# Mutating a nanobody against a Sphingobacterium peptidase domain

A tyrosine on one of the target's strands, close to an arginine, met two loops of the starting nanobody at once. The target was a peptidase S24/S26A/S26B/S26C domain-containing protein from Sphingobacterium, possibly just one domain of it.

Target sequence: MLKLTTTPSKSNVKAKCHYFEAQGNSMNNGKIYNAITDGMVLQCSEVPKDEWSAKIPELIAFSCVFMMYDGDIILKSVYYVSQDCKTITLRSLNSNKKEYPDFEIELANVRTVYIVDKRVI

Starting nanobody: QVQLQESGGGLVQAGGSLRLSCAASGSTDSIYYMGWYRQAPGKEREFVAAILRDGRAFYADSVKGRFTISRDNAKNTVYLQMNSLKPEDTAVYYCAVVNEDELEILYWGQGTQVTVSS

All structures and binding effects here came from computation, not experiment. Residues are numbered sequentially along each chain, without an antibody numbering scheme. Each step made one mutation in the incumbent, the best design up to then.

## Y32R

Y32R in CDR1 was predicted to be strongly deleterious. The tyrosine had rested against the target's I60, A61 and Y79 and hydrogen-bonded to the A61 backbone. The variant could not be placed reliably, perhaps because a flexible, charged arginine suited this largely nonpolar patch poorly.

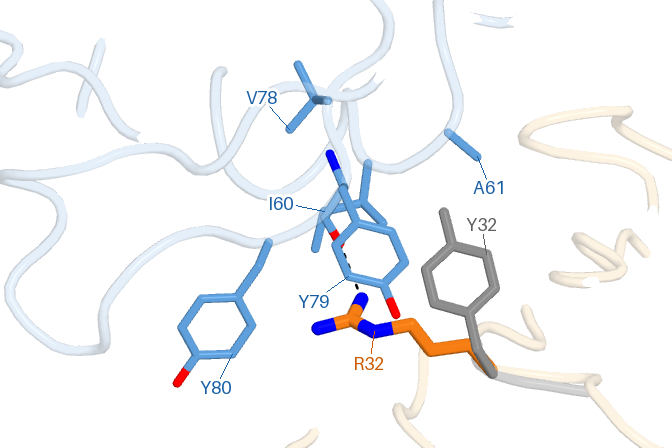
Y32R beside target I60, A61 and Y79, with the old side chain gray, the new one orange and target residues blue. Each close-up shows one of several predicted models, with close polar atoms joined by dashes; the description keeps to bonds found in a majority of the models.

## E104N

E104N in CDR3 gave a poorer predicted binder. The glutamate had touched the target's F62, hydrogen-bonded with A61 and S63, and formed a salt bridge with R119. The variant's pose was uncertain, but shorter, uncharged asparagine probably could not maintain that network.

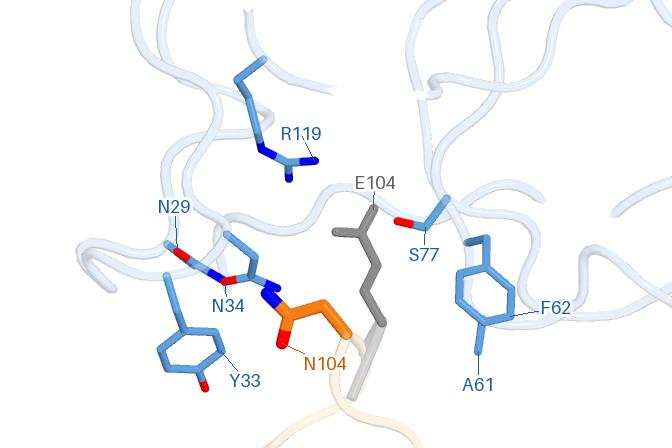
E104N, laid onto the earlier design's pose, near target A61, F62 and R119.

## V98N

V98N in CDR3 was predicted to be very harmful. Valine had made a nonpolar contact with the target's A61. No dependable pose emerged for asparagine, whose amide would gain little from facing a methyl group.

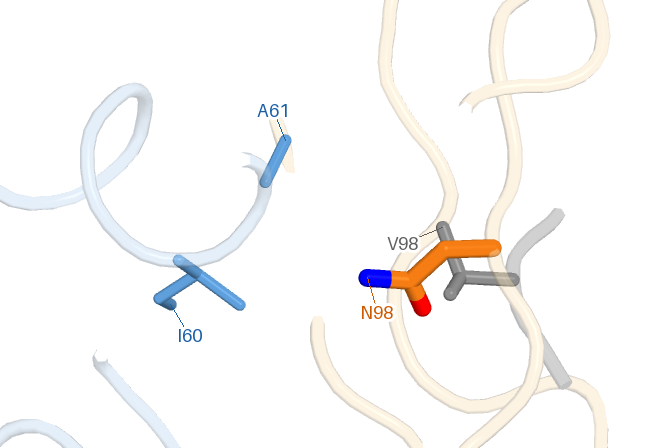
V98N near target I60 and A61.

## E100Y

By the score, E100Y in CDR3 was far inferior. The glutamate had lain against the target's Y79 and R91, hydrogen-bonding to the first and pairing with the second's charge. The variant's placement was unresolved, though tyrosine could not have supplied that salt bridge.

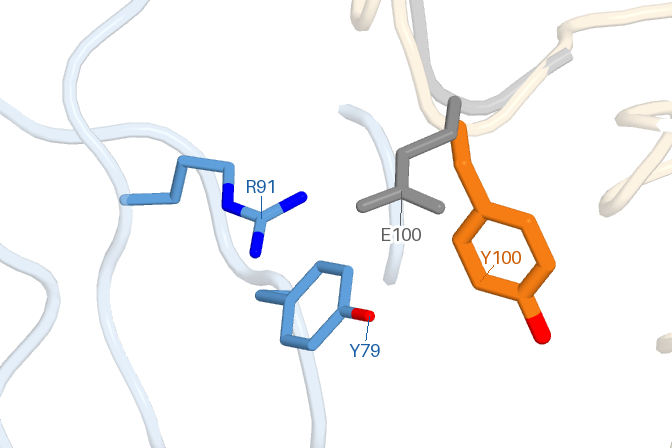
E100Y beside target Y79 and R91.

## L106F

L106F in CDR3 was predicted to be beneficial and became the incumbent. Leucine had touched only the target's F62, while phenylalanine also reached A61, suggesting that the ring covered this nonpolar surface better. Elsewhere, binder Y32 and R56 gained backbone partners in target Y79 and S82, while binder A57, F58 and L103 each lost a contact.

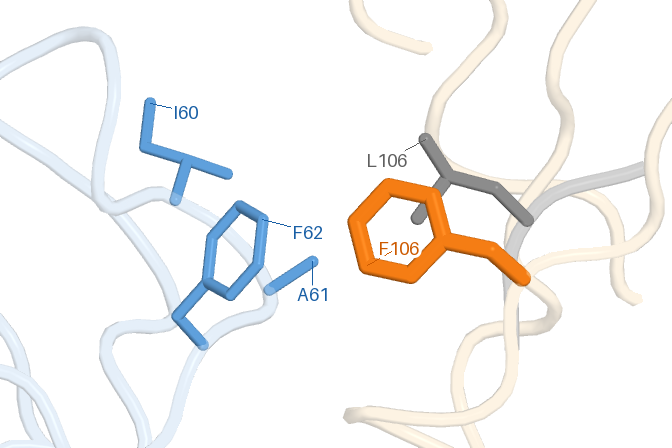
L106F against target A61 and F62.

## F106Y

Adding a hydroxyl to that ring, F106Y, made a much poorer predicted binder. Tyrosine kept the target's F62 and hydrogen-bonded to the I60 backbone, but lost A61. The new bond may not have repaid the cost of taking a polar group out of water. The incumbent kept F106.

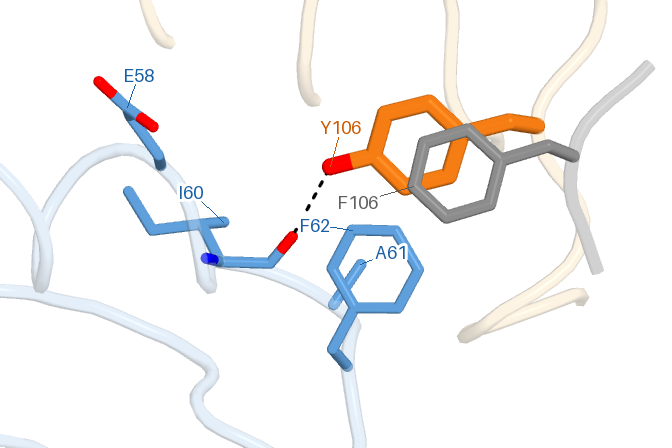
F106Y near target I60, A61 and F62.

## V98D

V98D was predicted to be highly deleterious. Valine's contact with the target's A61 gave way to an uncertain pose. Together with V98N, this suggested that the position needed a nonpolar side chain, since a polar one fared badly with or without charge.

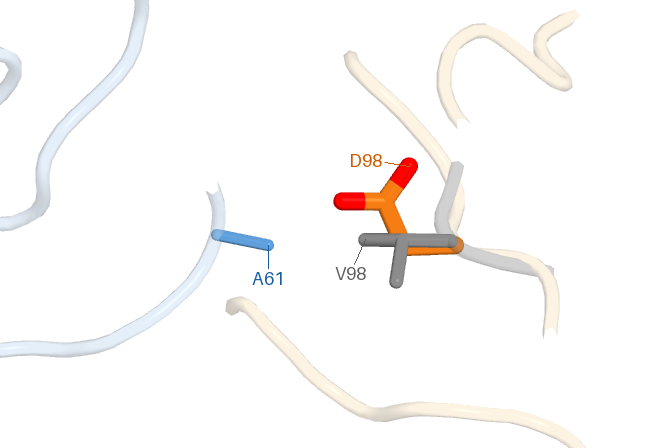
V98D, laid onto the earlier design's pose, near target A61.

## L103D

L103D in CDR3 was markedly inferior by the score. Leucine had leaned on the target's S77 and R91, and the variant had no trustworthy pose. Aspartate might seem a natural partner for arginine, but the leucine's nonpolar bulk apparently mattered more.

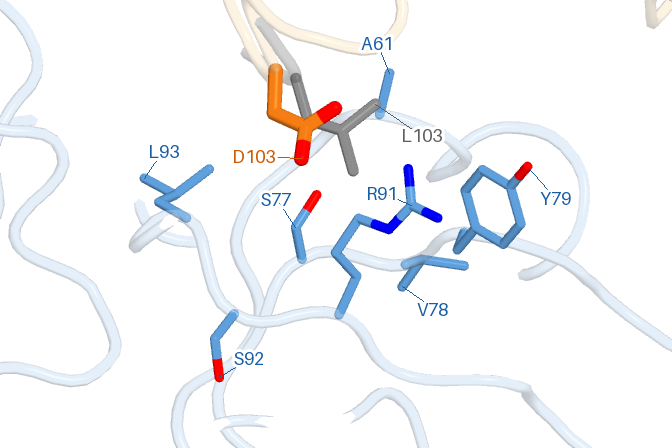
L103D near target S77, R91 and L93.

## F58Y

F58Y in CDR2 was predicted to be helpful and joined L106F in the incumbent. The ring retained the target's P57 and I60, and added both contact with V81 and a hydrogen bond to its backbone, although binder R56 lost its bonds to target V81 and S82. Unlike at position 106, the hydroxyl brought a bond with no loss of ring contacts, which may explain the gain.

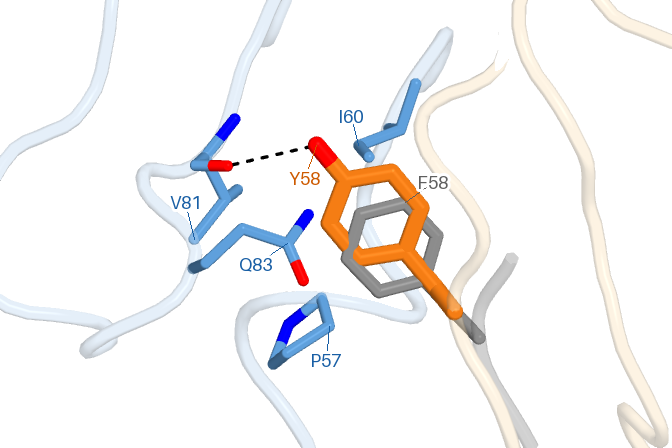
F58Y beside target P57, I60 and V81.

## E100Y on the L106F and F58Y background

Repeated in the new incumbent, E100Y was again predicted to be very harmful. This time the model showed tyrosine touching the target's Y79, without the glutamate's hydrogen bond to it or salt bridge to R91. Ring contact seemed a poor substitute for those polar interactions.

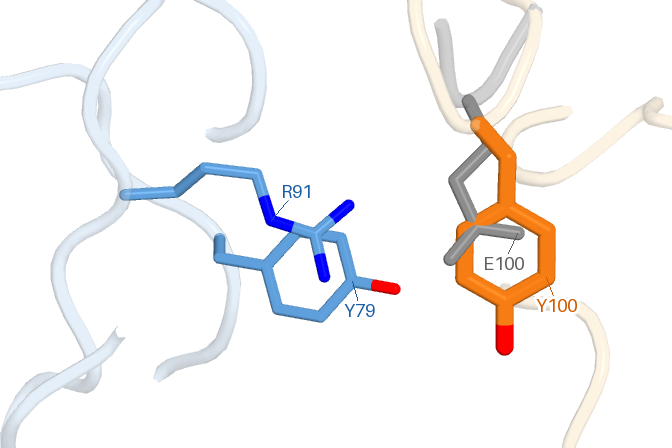
E100Y with target Y79 and R91.

## L52A

L52A in CDR2 yielded a far poorer predicted binder. Alanine still touched the target's Y80, as leucine had, while binder L103 lost target S77. The contacts did not clearly explain so large a drop, though a methyl group would bury less surface.

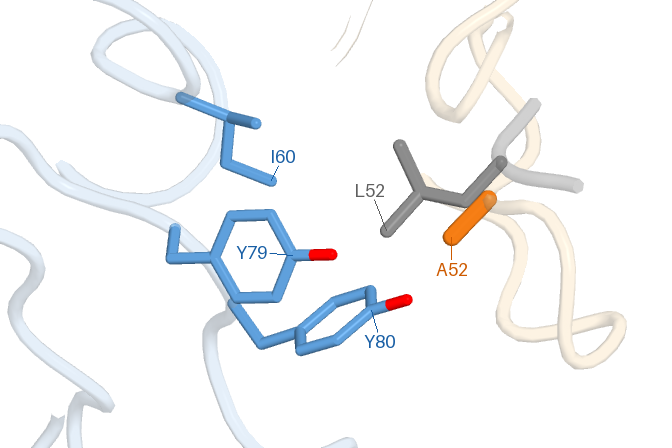
L52A beside target Y80.

## Y58D

Y58D was predicted to be severely deleterious. It removed the ring that had spanned the target's P57, I60 and V81, along with the hydroxyl, and left the pose in doubt. A short, charged side chain was probably a poor match for three hydrophobic residues.

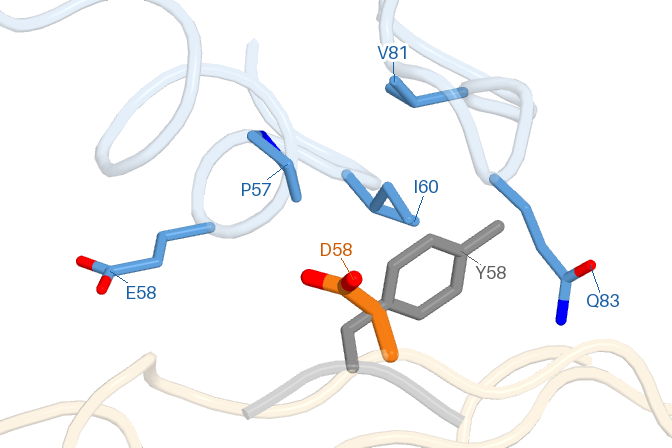
Y58D near target P57, I60 and V81.

## Y32V

The score rated Y32V far inferior. Tyrosine had bridged the target's I60 and Y79, but valine reached only Y79, and binder E100 lost its own contact and hydrogen bond with Y79. Alongside Y32R, this suggested a need for a broad ring, which neither length nor hydrophobicity alone replaced.

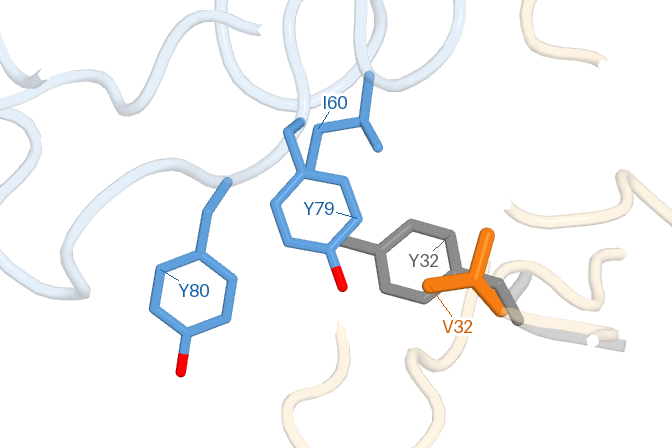
Y32V near target I60 and Y79.

## L103F

L103F produced a better predicted binder and was carried forward. Phenylalanine kept leucine's contacts with the target's S77 and R91 and added A61, Y79 and L93, though a backbone hydrogen bond to N34 disappeared. Binder E104 also traded its backbone bond with target A61 for one with S63. The ring probably filled a space that leucine had only partly occupied.

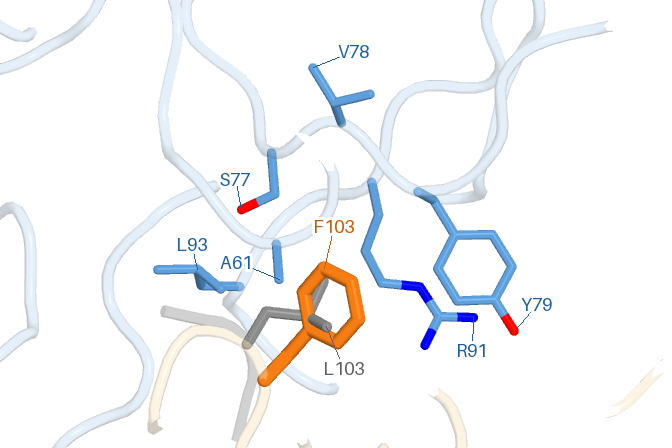
L103F among target A61, S77, Y79, R91 and L93.

## L52Y

L52Y was predicted to be very harmful. Tyrosine touched the target's I60 instead of Y80, and binder Y58 lost its contact with I60, as though crowded out. With both alanine and tyrosine faring badly, leucine appeared to offer a suitable intermediate size.

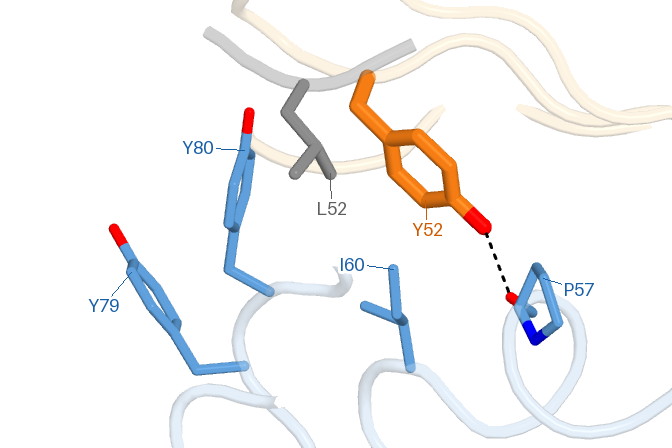
L52Y near target I60 and Y80.

## E104S

E104S was inferior by the score. In this incumbent, glutamate touched the target's A61, F62, S63, S77 and L93 and hydrogen-bonded to both serines, with no salt bridge to R119. The new serine retained only L93. As with asparagine, reduced reach and the missing carboxylate were plausible causes.

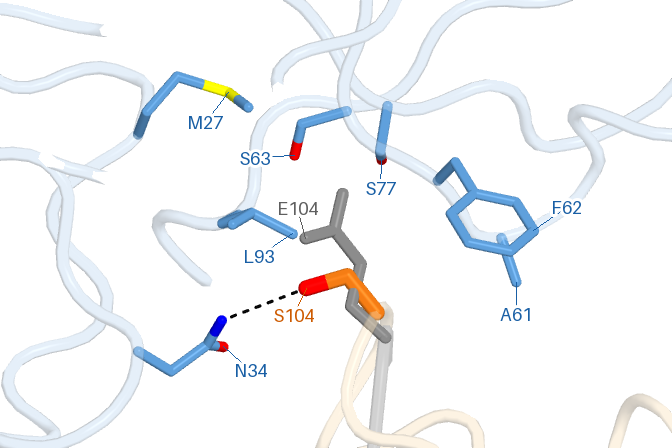
E104S near target F62, S63, S77 and L93.

## The resulting design

The best design combined L106F, F58Y and L103F. It was a far better predicted binder than the starting nanobody, and its interface was modelled with confidence.

Final sequence: QVQLQESGGGLVQAGGSLRLSCAASGSTDSIYYMGWYRQAPGKEREFVAAILRDGRAYYADSVKGRFTISRDNAKNTVYLQMNSLKPEDTAVYYCAVVNEDEFEIFYWGQGTQVTVSS

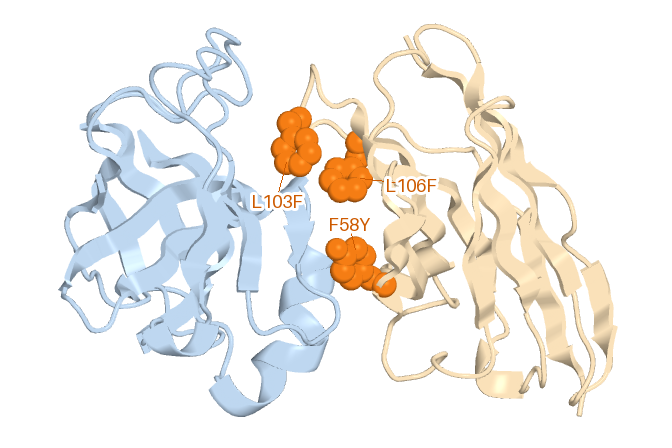
The whole final complex, with the target pale blue, the binder pale orange and side chains that differ from the start as orange spheres.

## What this target wanted from a binder

The predictions favored aromatic rings at four binder positions: Y32 against target Y79, Y58 across P57, I60 and V81, F103 among A61, S77, Y79, R91 and L93, and F106 on A61 and F62. A ring hydroxyl was favored at 58, where it came with a bond to the target's V81 backbone, but not at 106.

Between these rings, the models preferred the binder's aliphatic V98 against target A61 and L52 against target Y80. They also favored two binder glutamates, E100 for target Y79 and R91, and E104 for target S63 and S77.

The changes to avoid, on these predictions, were charged or polar replacements at the binder's nonpolar contacts, shortening either 32 or 104, making 52 much smaller or larger, and trading the salt bridge at 100 for a ring.